User: How can a small helical binder cover exposed greasy side chains while accommodating the charges around them? That is the problem at this site on a limonene-1,2-epoxide hydrolase family protein from Croceicoccus.

The target sequence is MTEPEAESIVRAFISAWNAKDRDAIGRAFHPDIRCTGANYPTAEGREAAITLCDPFLVADAIDWQILNCAVRGTTVFTERVDRFFYTGKPELVVEACGVFDLDESGLIRRWHDYFDTTDIRDTFGED

The starting minibinder is GERLTAEEVYELLRRRARAAPNILEANDEFFKIYNRHGKYLSNDEQMEVFRIFSEILEEHRRR

Here is the predicted structure of the unmutated complex.
Amino acid sequence: MTEPEAESIVRAFISAWNAKDRDAIGRAFHPDIRCTGANYPTAEGREAAITLCDPFLVADAIDWQILNCAVRGTTVFTERVDRFFYTGKPELVVEACGVFDLDESGLIRRWHDYFDTTDIRDTFGED
Amino acid sequence: GERLTAEEVYELLRRRARAAPNILEANDEFFKIYNRHGKYLSNDEQMEVFRIFSEILEEHRRR
Repeated sequence: MTEPEAESIVRAFISAWNAKDRDAIGRAFHPDIRCTGANYPTAEGREAAITLCDPFLVADAIDWQILNCAVRGTTVFTERVDRFFYTGKPELVVEACGVFDLDESGLIRRWHDYFDTTDIRDTFGED
Repeated sequence: GERLTAEEVYELLRRRARAAPNILEANDEFFKIYNRHGKYLSNDEQMEVFRIFSEILEEHRRR
């Protein structure tokens, strides 16, 4: 698999999120995918990974914008601004850097999003 | 002690996130609880937490 092909696969995955296409998102996952957000526990396996996605797919609309994308072999790095829209409410914005490891067939074997969790706690509650 | 069991996490989510006034505040309550108490959950327990979260957010969305 070429680097342009790897980039294209990840861009299509981000497009599936923007379409809120749960089936397409789930089909992109390797059966043994490891999916991690920030320092939270890793979801292991396709079923756990898509289950982790479900609360975010409740949003009325999603706009994940890739600002920069870099590829090394079959590892794809995306700098993104992830926007979630809720009718009658301000948008939720998450600035993230996501790392995707693809297997030989183009399935995502590892997805780790790195983002700041400090603002979430400060904005919405006390610990 | 200070670490909640999985069942206690499920109960806390259902009580606090469901009682939130709207979907954004329910989302915030979830992450507050998950950030504080979710670190030690197993893969299956994490799945259950996210199923509960999805269910609660859908309830708020329908309001």

Expert: The target offers nonpolar surface at Tyr40, Pro41, Leu52, Pro55, Val58 and Phe124, bordered by charged residues such as Lys89 and Asp127. All structures and outcomes here are computed predictions, with no binding measurements behind them.

User: With phenylalanine in place of binder Asn22, a loop residue resting on target Lys89, does the binder attach better?

Expert: No, it is predicted to attach far less well. No reliable pose emerges, though a bulky ring may suit this loop poorly.

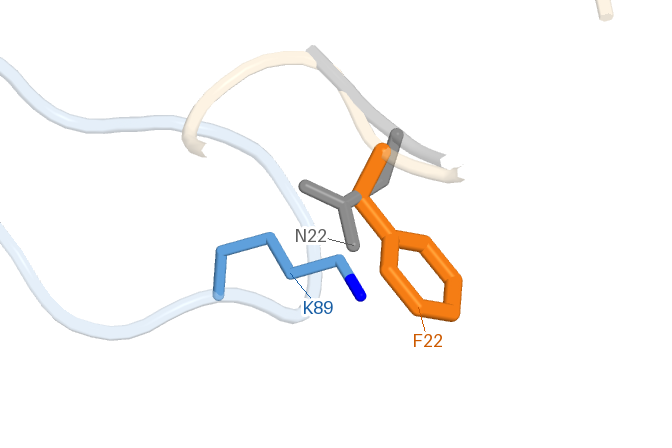
Phenylalanine in place of Asn22 near target Lys89, with the old side chain gray, the new orange and the target's residues blue. Only one of the repeated predictions is pictured each time, with dashes for its possible hydrogen bonds; the text goes by what most predictions agree on, which may be fewer bonds.

User: Is it likely to hurt to put glutamate in place of Asp28, histidine in place of Arg51 and aspartate in place of Leu57? Asp28 has no steady partner, Arg51 pairs with target Glu47, and Leu57 covers target Pro55 and Val58.

Expert: Yes, predicted binding suffers. In a different pose, Glu28 engages target Thr117, Thr118 and Arg121, His51 has no lasting contact, and Asp57 hydrogen-bonds to target His112. Losing a salt bridge and charging a greasy contact may disfavor the original arrangement.

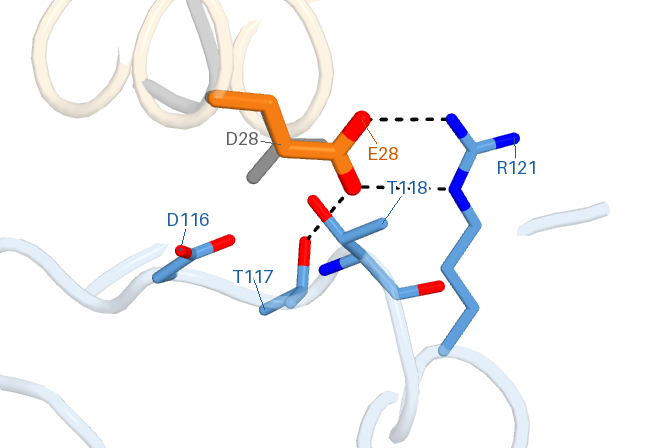
Glutamate in place of Asp28, with target Thr117, Thr118 and Arg121.

User: What is your estimate for isoleucine in place of Leu24, leucine in place of Gln46 and histidine in place of Arg51? Leu24 touches target Tyr86, Lys89 and Pro90, and Gln46 hydrogen-bonds to target Thr42's backbone.

Expert: Binding weakens greatly, by this estimate, and the binder's placement is uncertain. Leucine cannot make glutamine's hydrogen bond, which may contribute.

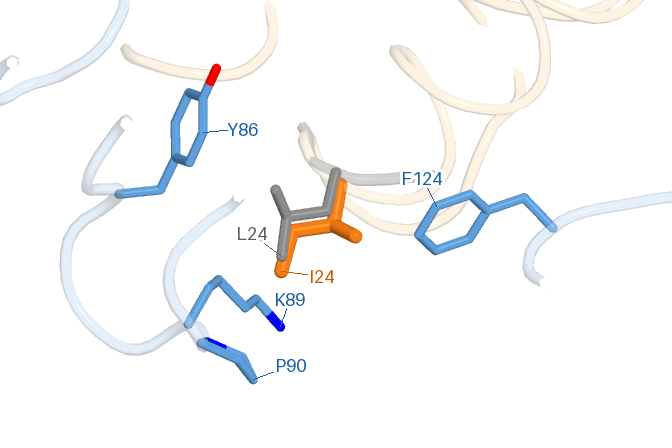
Isoleucine in place of Leu24, with target Tyr86, Lys89 and Pro90.

User: Is binding better or worse with arginine in place of Tyr34, histidine in place of Arg36 and asparagine in place of Gln46? Tyr34 lies against target Tyr40 and Pro41, and Arg36 pairs with target Asp127.

Expert: Worse; predicted binding drops sharply, with no dependable pose. This mutant may sacrifice aromatic packing, a charge pair and glutamine's reach together.

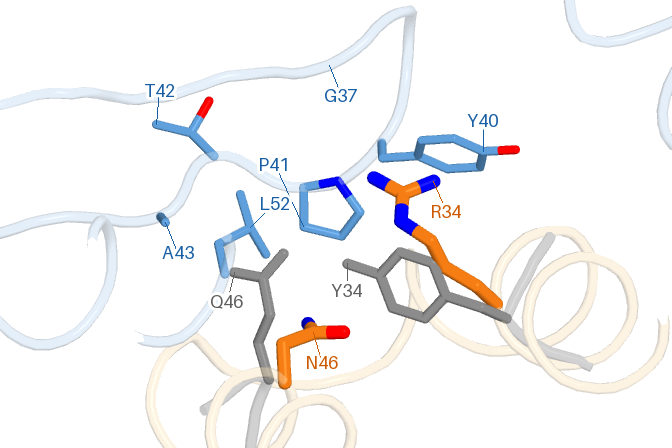
Arginine in place of Tyr34 and asparagine in place of Gln46, with target Tyr40, Pro41 and Thr42.

User: Does lysine in place of Asn27, which only grazes target Leu92, strengthen binding?

Expert: No, modelled binding gets much weaker, and no clear pose forms. A long, charged side chain may be unwelcome beside this largely nonpolar surface.

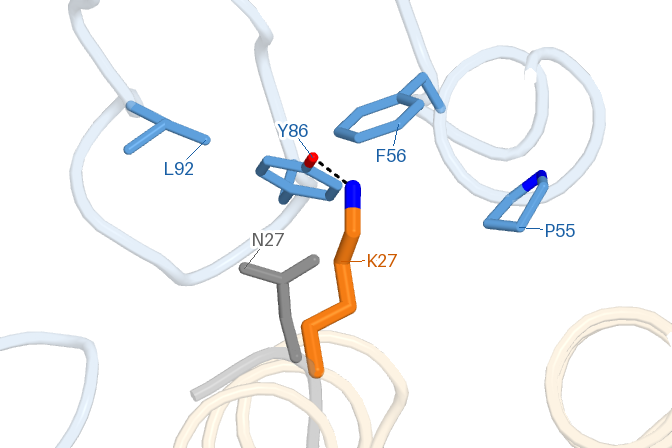
Lysine in place of Asn27, with target Pro55, Phe56, Tyr86 and Leu92.

User: Does the binder hold tighter with phenylalanine in place of Asn22, proline in place of Gly38 and isoleucine in place of Phe50? Gly38 brushes target Pro41, and Phe50 covers target Thr51, Leu52 and Pro55.

Expert: Seemingly not; its predicted grip loosens greatly, leaving the pose unresolved. Phe22 is already damaging alone, so any cost of a helix-disrupting proline or the lost ring cannot be separated.

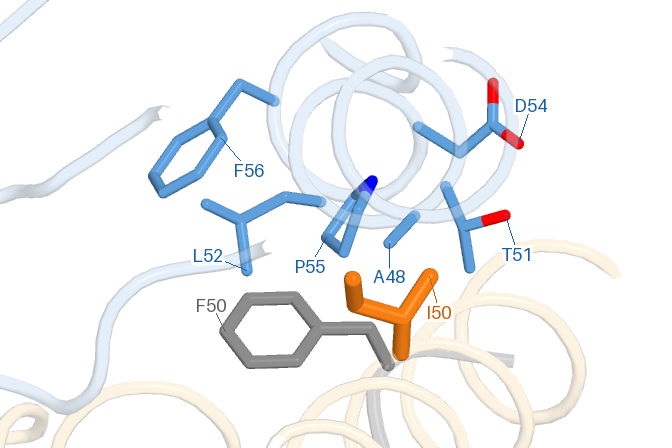
Isoleucine in place of Phe50, with target Thr51, Leu52 and Pro55.

User: Does it attach better with glutamine in place of Leu24, glutamine in place of Asn43 and glutamate in place of Arg51? Asn43 hydrogen-bonds to target Glu44's backbone.

Expert: No, it is predicted to attach far less well. It sits differently, with Gln24 hydrogen-bonding to target Asn39, Thr117 and Arg121, Gln43 touching target Ala70, and Glu51 pairing with target Arg72. These contacts apparently fail to compensate for the original ones.

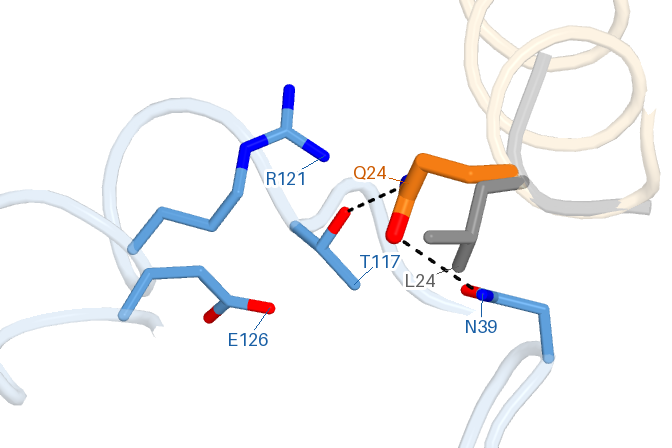
Glutamine in place of Leu24, with target Asn39, Thr117 and Arg121.

User: Is harm likely from lysine in place of Arg36, aspartate in place of Ser54 and proline in place of Leu57? Binder Ser54 lightly touches target Asp54, Pro55 and Val58.

Expert: Yes, binding is expected to suffer badly, and no trustworthy pose appears. Proline may distort the third helix, while the new aspartate may repel the target's.

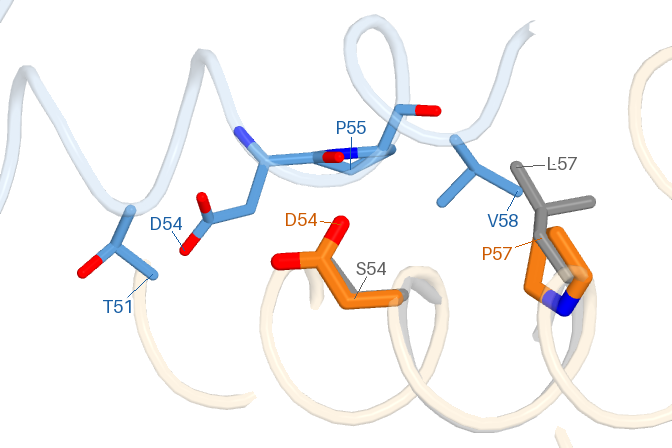
Aspartate in place of Ser54 and proline in place of Leu57, with target Asp54, Pro55 and Val58.

User: How would you estimate aspartate in place of Asn22, alanine in place of Ile23 and alanine in place of Gln46? The originals touch target Lys89, Tyr86 and Pro41, respectively.

Expert: They weaken predicted binding severely. The pose is uncertain, but the two alanines plausibly remove useful packing.

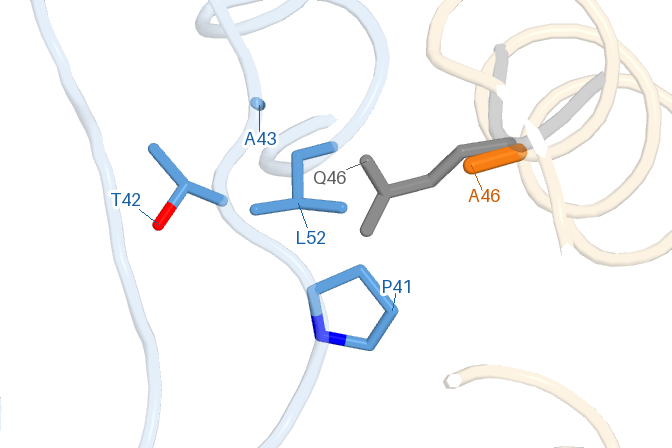
Alanine in place of Gln46, with target Pro41 and Thr42.

User: Suppose I order alanine in place of Asn27, the residue skimming target Leu92. Does it bind better or worse than the running best?

Expert: Much worse, as computed, with no settled pose. Asparagine's faint contact does not explain so large a loss.

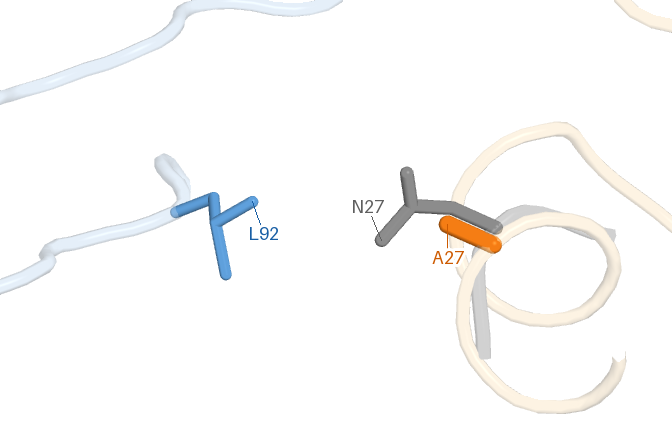
Alanine in place of Asn27, with target Leu92.

User: Does serine in place of Lys39, which just reaches target Pro41, strengthen binding?

Expert: No, predicted binding gets weaker. Serine keeps that light touch, but binder Asn43 stops packing against target Glu44, and binder Gln46 loses its hydrogen bond to target Thr42. The cost therefore seems indirect.

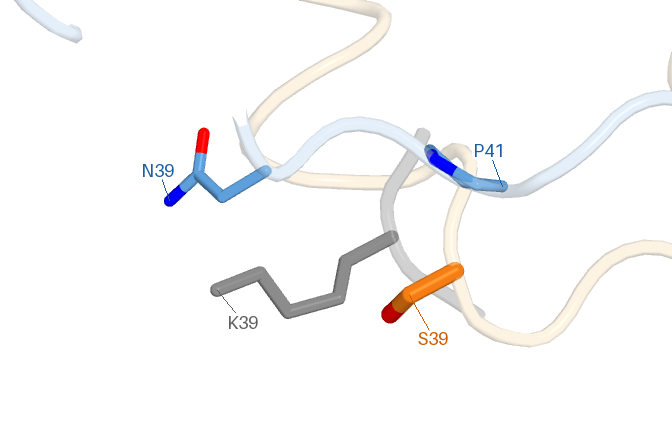
Serine in place of Lys39, with target Asn39 and Pro41.

User: Is the hold tighter with leucine in place of Asn27, glutamine in place of Asn43 and tyrosine in place of Phe50? The originals sit by target Leu92, Glu44 and Leu52, respectively.

Expert: Seemingly not; the modelled grip is far looser, without a credible pose. Burying tyrosine's hydroxyl on nonpolar surface is one possible cost.

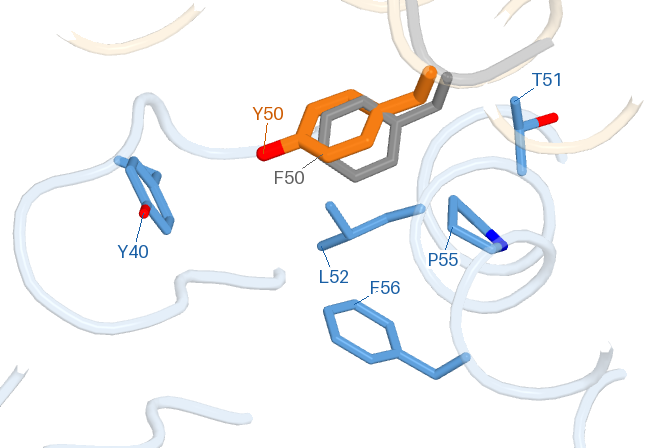
Tyrosine in place of Phe50, with target Tyr40, Leu52 and Pro55.

User: Is attachment better with tryptophan in place of Asn35, methionine in place of Gly38 and phenylalanine in place of Ser54? Asn35 rests on target Tyr40, and the others make only glancing contacts.

Expert: No, predicted attachment is far poorer, and the binder cannot be placed reliably. Three larger side chains may crowd the interface. The starting design remains the running best.

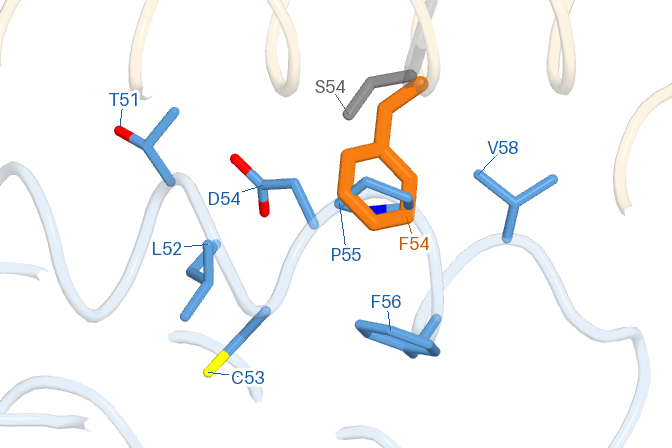
Phenylalanine in place of Ser54, with target Asp54, Pro55 and Val58.

User: Would it hurt to put tyrosine in place of Leu24, leucine in place of Asn27 and glutamate in place of Asp44? Leu24 meets target Tyr86, Lys89 and Pro90, Asn27 grazes target Leu92, and Asp44 has no steady partner.

Expert: No, it is predicted to help greatly, and this mutant becomes the running best. The pose shifts: Tyr24 touches target Val58 and hydrogen-bonds to target Asp60, Leu27 covers target Pro55, Val58 and Phe124, and Glu44 stays unengaged. Binder Ile23 moves from target Tyr86 to Val58, binder Phe30 reaches target Pro55, and binder Asp28 pairs with target Lys89. Better coverage of the nonpolar patch probably helps, but no single replacement can take the credit.

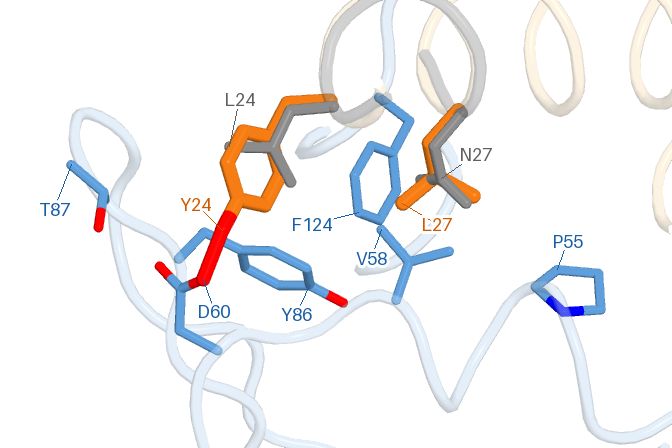
Tyrosine in place of Leu24 and leucine in place of Asn27, with target Pro55, Val58, Asp60 and Phe124.

User: Does valine in place of Asp28, now paired with target Lys89, strengthen, weaken or preserve binding?

Expert: It strengthens predicted binding and joins the running best. Valine only brushes target Phe124, but binder Glu25 takes over the salt bridge, and binder Tyr24 leaves target Val58 and Asp60 for target Lys89 and Phe124. The gain may come from these rearranged neighbors.

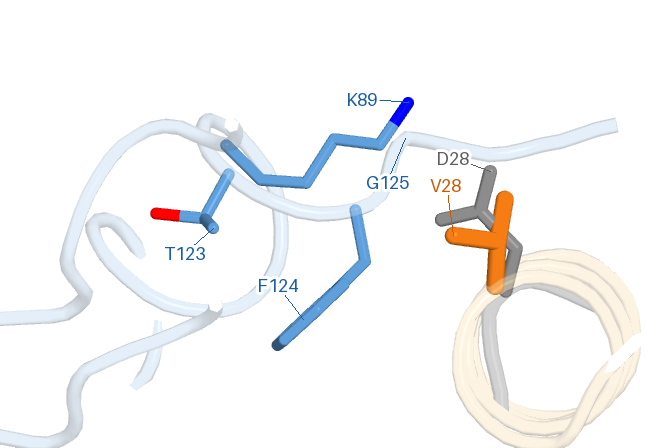
Valine in place of Asp28, with target Lys89 and Phe124.

User: Is binding better or worse with asparagine in place of Leu27, histidine in place of Asn35 and lysine in place of Arg36? Leu27 covers the nonpolar patch, Asn35 now meets target Arg121, Gly125 and Glu126, and Arg36 touches target Glu126 and Asp127.

Expert: Neither, it is predicted to be about the same, so the running best stands. Asn27 hydrogen-bonds to target Pro55's backbone, His35 to target Tyr40, and Lys36 touches target Asp127. New hydrogen bonds may offset lost packing, so Leu27 does not seem indispensable.

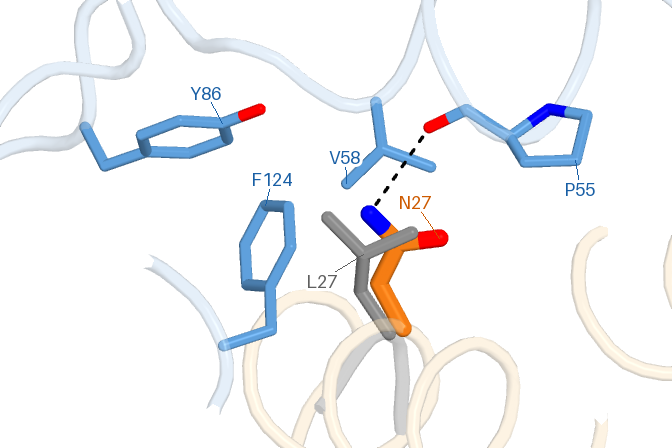
Asparagine in place of Leu27, with target Pro55, Val58, Tyr86 and Phe124.

User: Does binding strengthen with phenylalanine in place of Leu27, glutamine in place of Met47 and tyrosine in place of Phe50? Met47 contacts target Pro41, Ala43 and Ala48, and Phe50 sits among target Tyr40, Pro41, Leu52 and Pro55.

Expert: No, computed binding gets far weaker. Phe27 keeps most of leucine's partners but loses target Tyr86, Gln47 hydrogen-bonds to target Thr42's backbone, and Tyr50 rests on target Thr51 and Leu52. The hydroxyl may displace the ring, although no mutant isolates that effect.

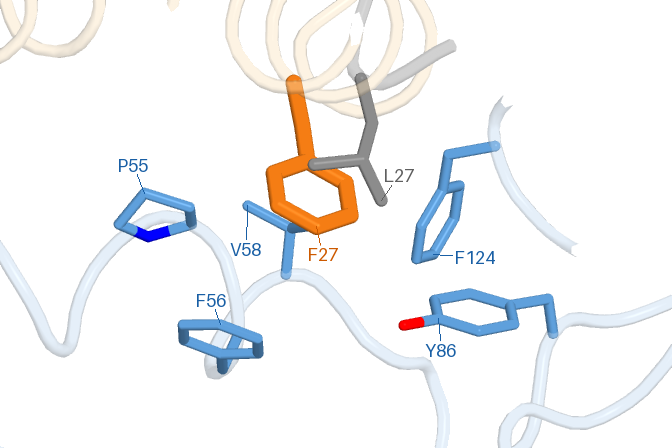
Phenylalanine in place of Leu27, with target Pro55, Val58, Tyr86 and Phe124.

User: Does the grip tighten with glutamate in place of Ile23, valine in place of Ile33 and glutamine in place of Met47? Ile23 leans on target Val58, and Ile33 grazes target Asp127.

Expert: Seemingly not; the predicted grip stays similar, and nothing carries forward. Glu23 only skims target Val58, Val33 still grazes target Asp127, and Gln47 touches target Ala48. These positions appear tolerant, which points to Phe27 or Tyr50 in the previous loss.

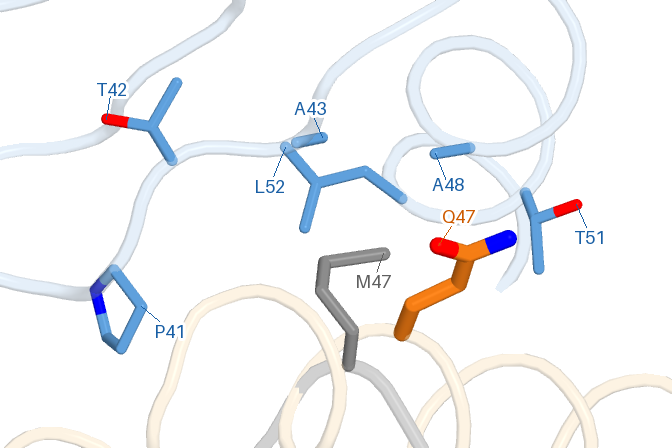
Glutamine in place of Met47, with target Pro41, Ala43 and Ala48.

User: Does it attach better with isoleucine in place of Val28, aspartate in place of Asn35 and lysine in place of Arg36? The originals lie along the target's tail, from Arg121 to Asp127.

Expert: No, predicted attachment is about as before, and the running best stays. Ile28 brushes target Phe124, Asp35 meets target Arg121, and Lys36 scarcely reaches target Asp127. Salt bridges from binder Arg16 and Glu25 disappear, suggesting that neither is essential.

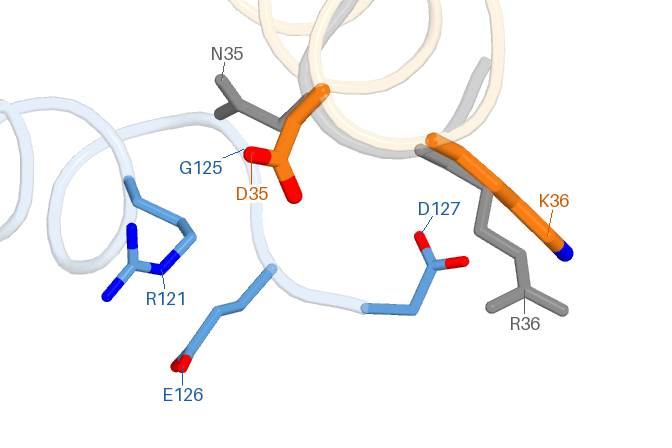
Aspartate in place of Asn35 and lysine in place of Arg36, with target Arg121, Glu126 and Asp127.

User: Which design is best overall?

Expert: The one with tyrosine in place of Leu24, leucine in place of Asn27, valine in place of Asp28 and glutamate in place of Asp44. It is predicted to bind far better than the start, with a confidently modelled interface.

Its sequence is GERLTAEEVYELLRRRARAAPNIYEALVEFFKIYNRHGKYLSNEEQMEVFRIFSEILEEHRRR

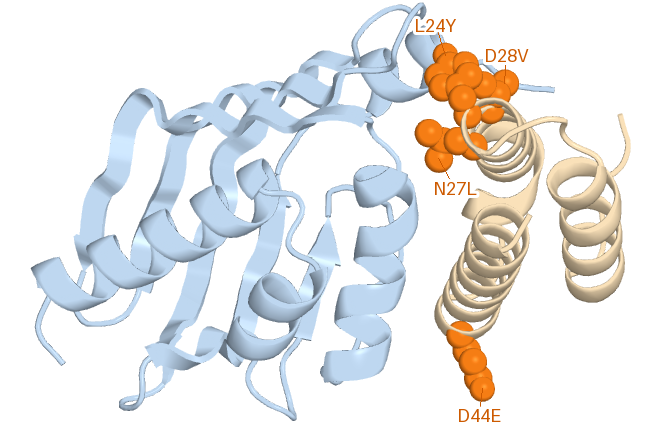
The whole final complex, with the target pale blue, the binder pale orange and side chains that differ from the start as orange spheres.

User: What does this target want from a binder?

Expert: The predictions favor broad nonpolar coverage from two helices. On one, the binder's aromatic Tyr24, Phe30 and Phe31 and aliphatic Leu27 cover the patch around target Pro55, Tyr86 and Phe124, while binder Tyr34 meets target Tyr40. On the other, binder Phe50 sets a plain ring among target Tyr40, Pro41, Leu52 and Pro55, and binder Leu57 covers target Val58. Small polar side chains suit the margins, where binder Asn35 and Asn43 hydrogen-bond to the target's backbone and binder Ser54 to target Asp54. Valine is favored over aspartate at binder position 28, while positions 23, 33, 35, 36 and 47 accept some variation.

The predictions argue against phenylalanine at binder position 22, lysine or alanine at 27 and serine at 39, each harmful alone in the starting design. Less certainly, since these occur only in combinations, they also disfavor replacing Phe50, putting proline in the helices and crowding positions 38 and 54 with large side chains.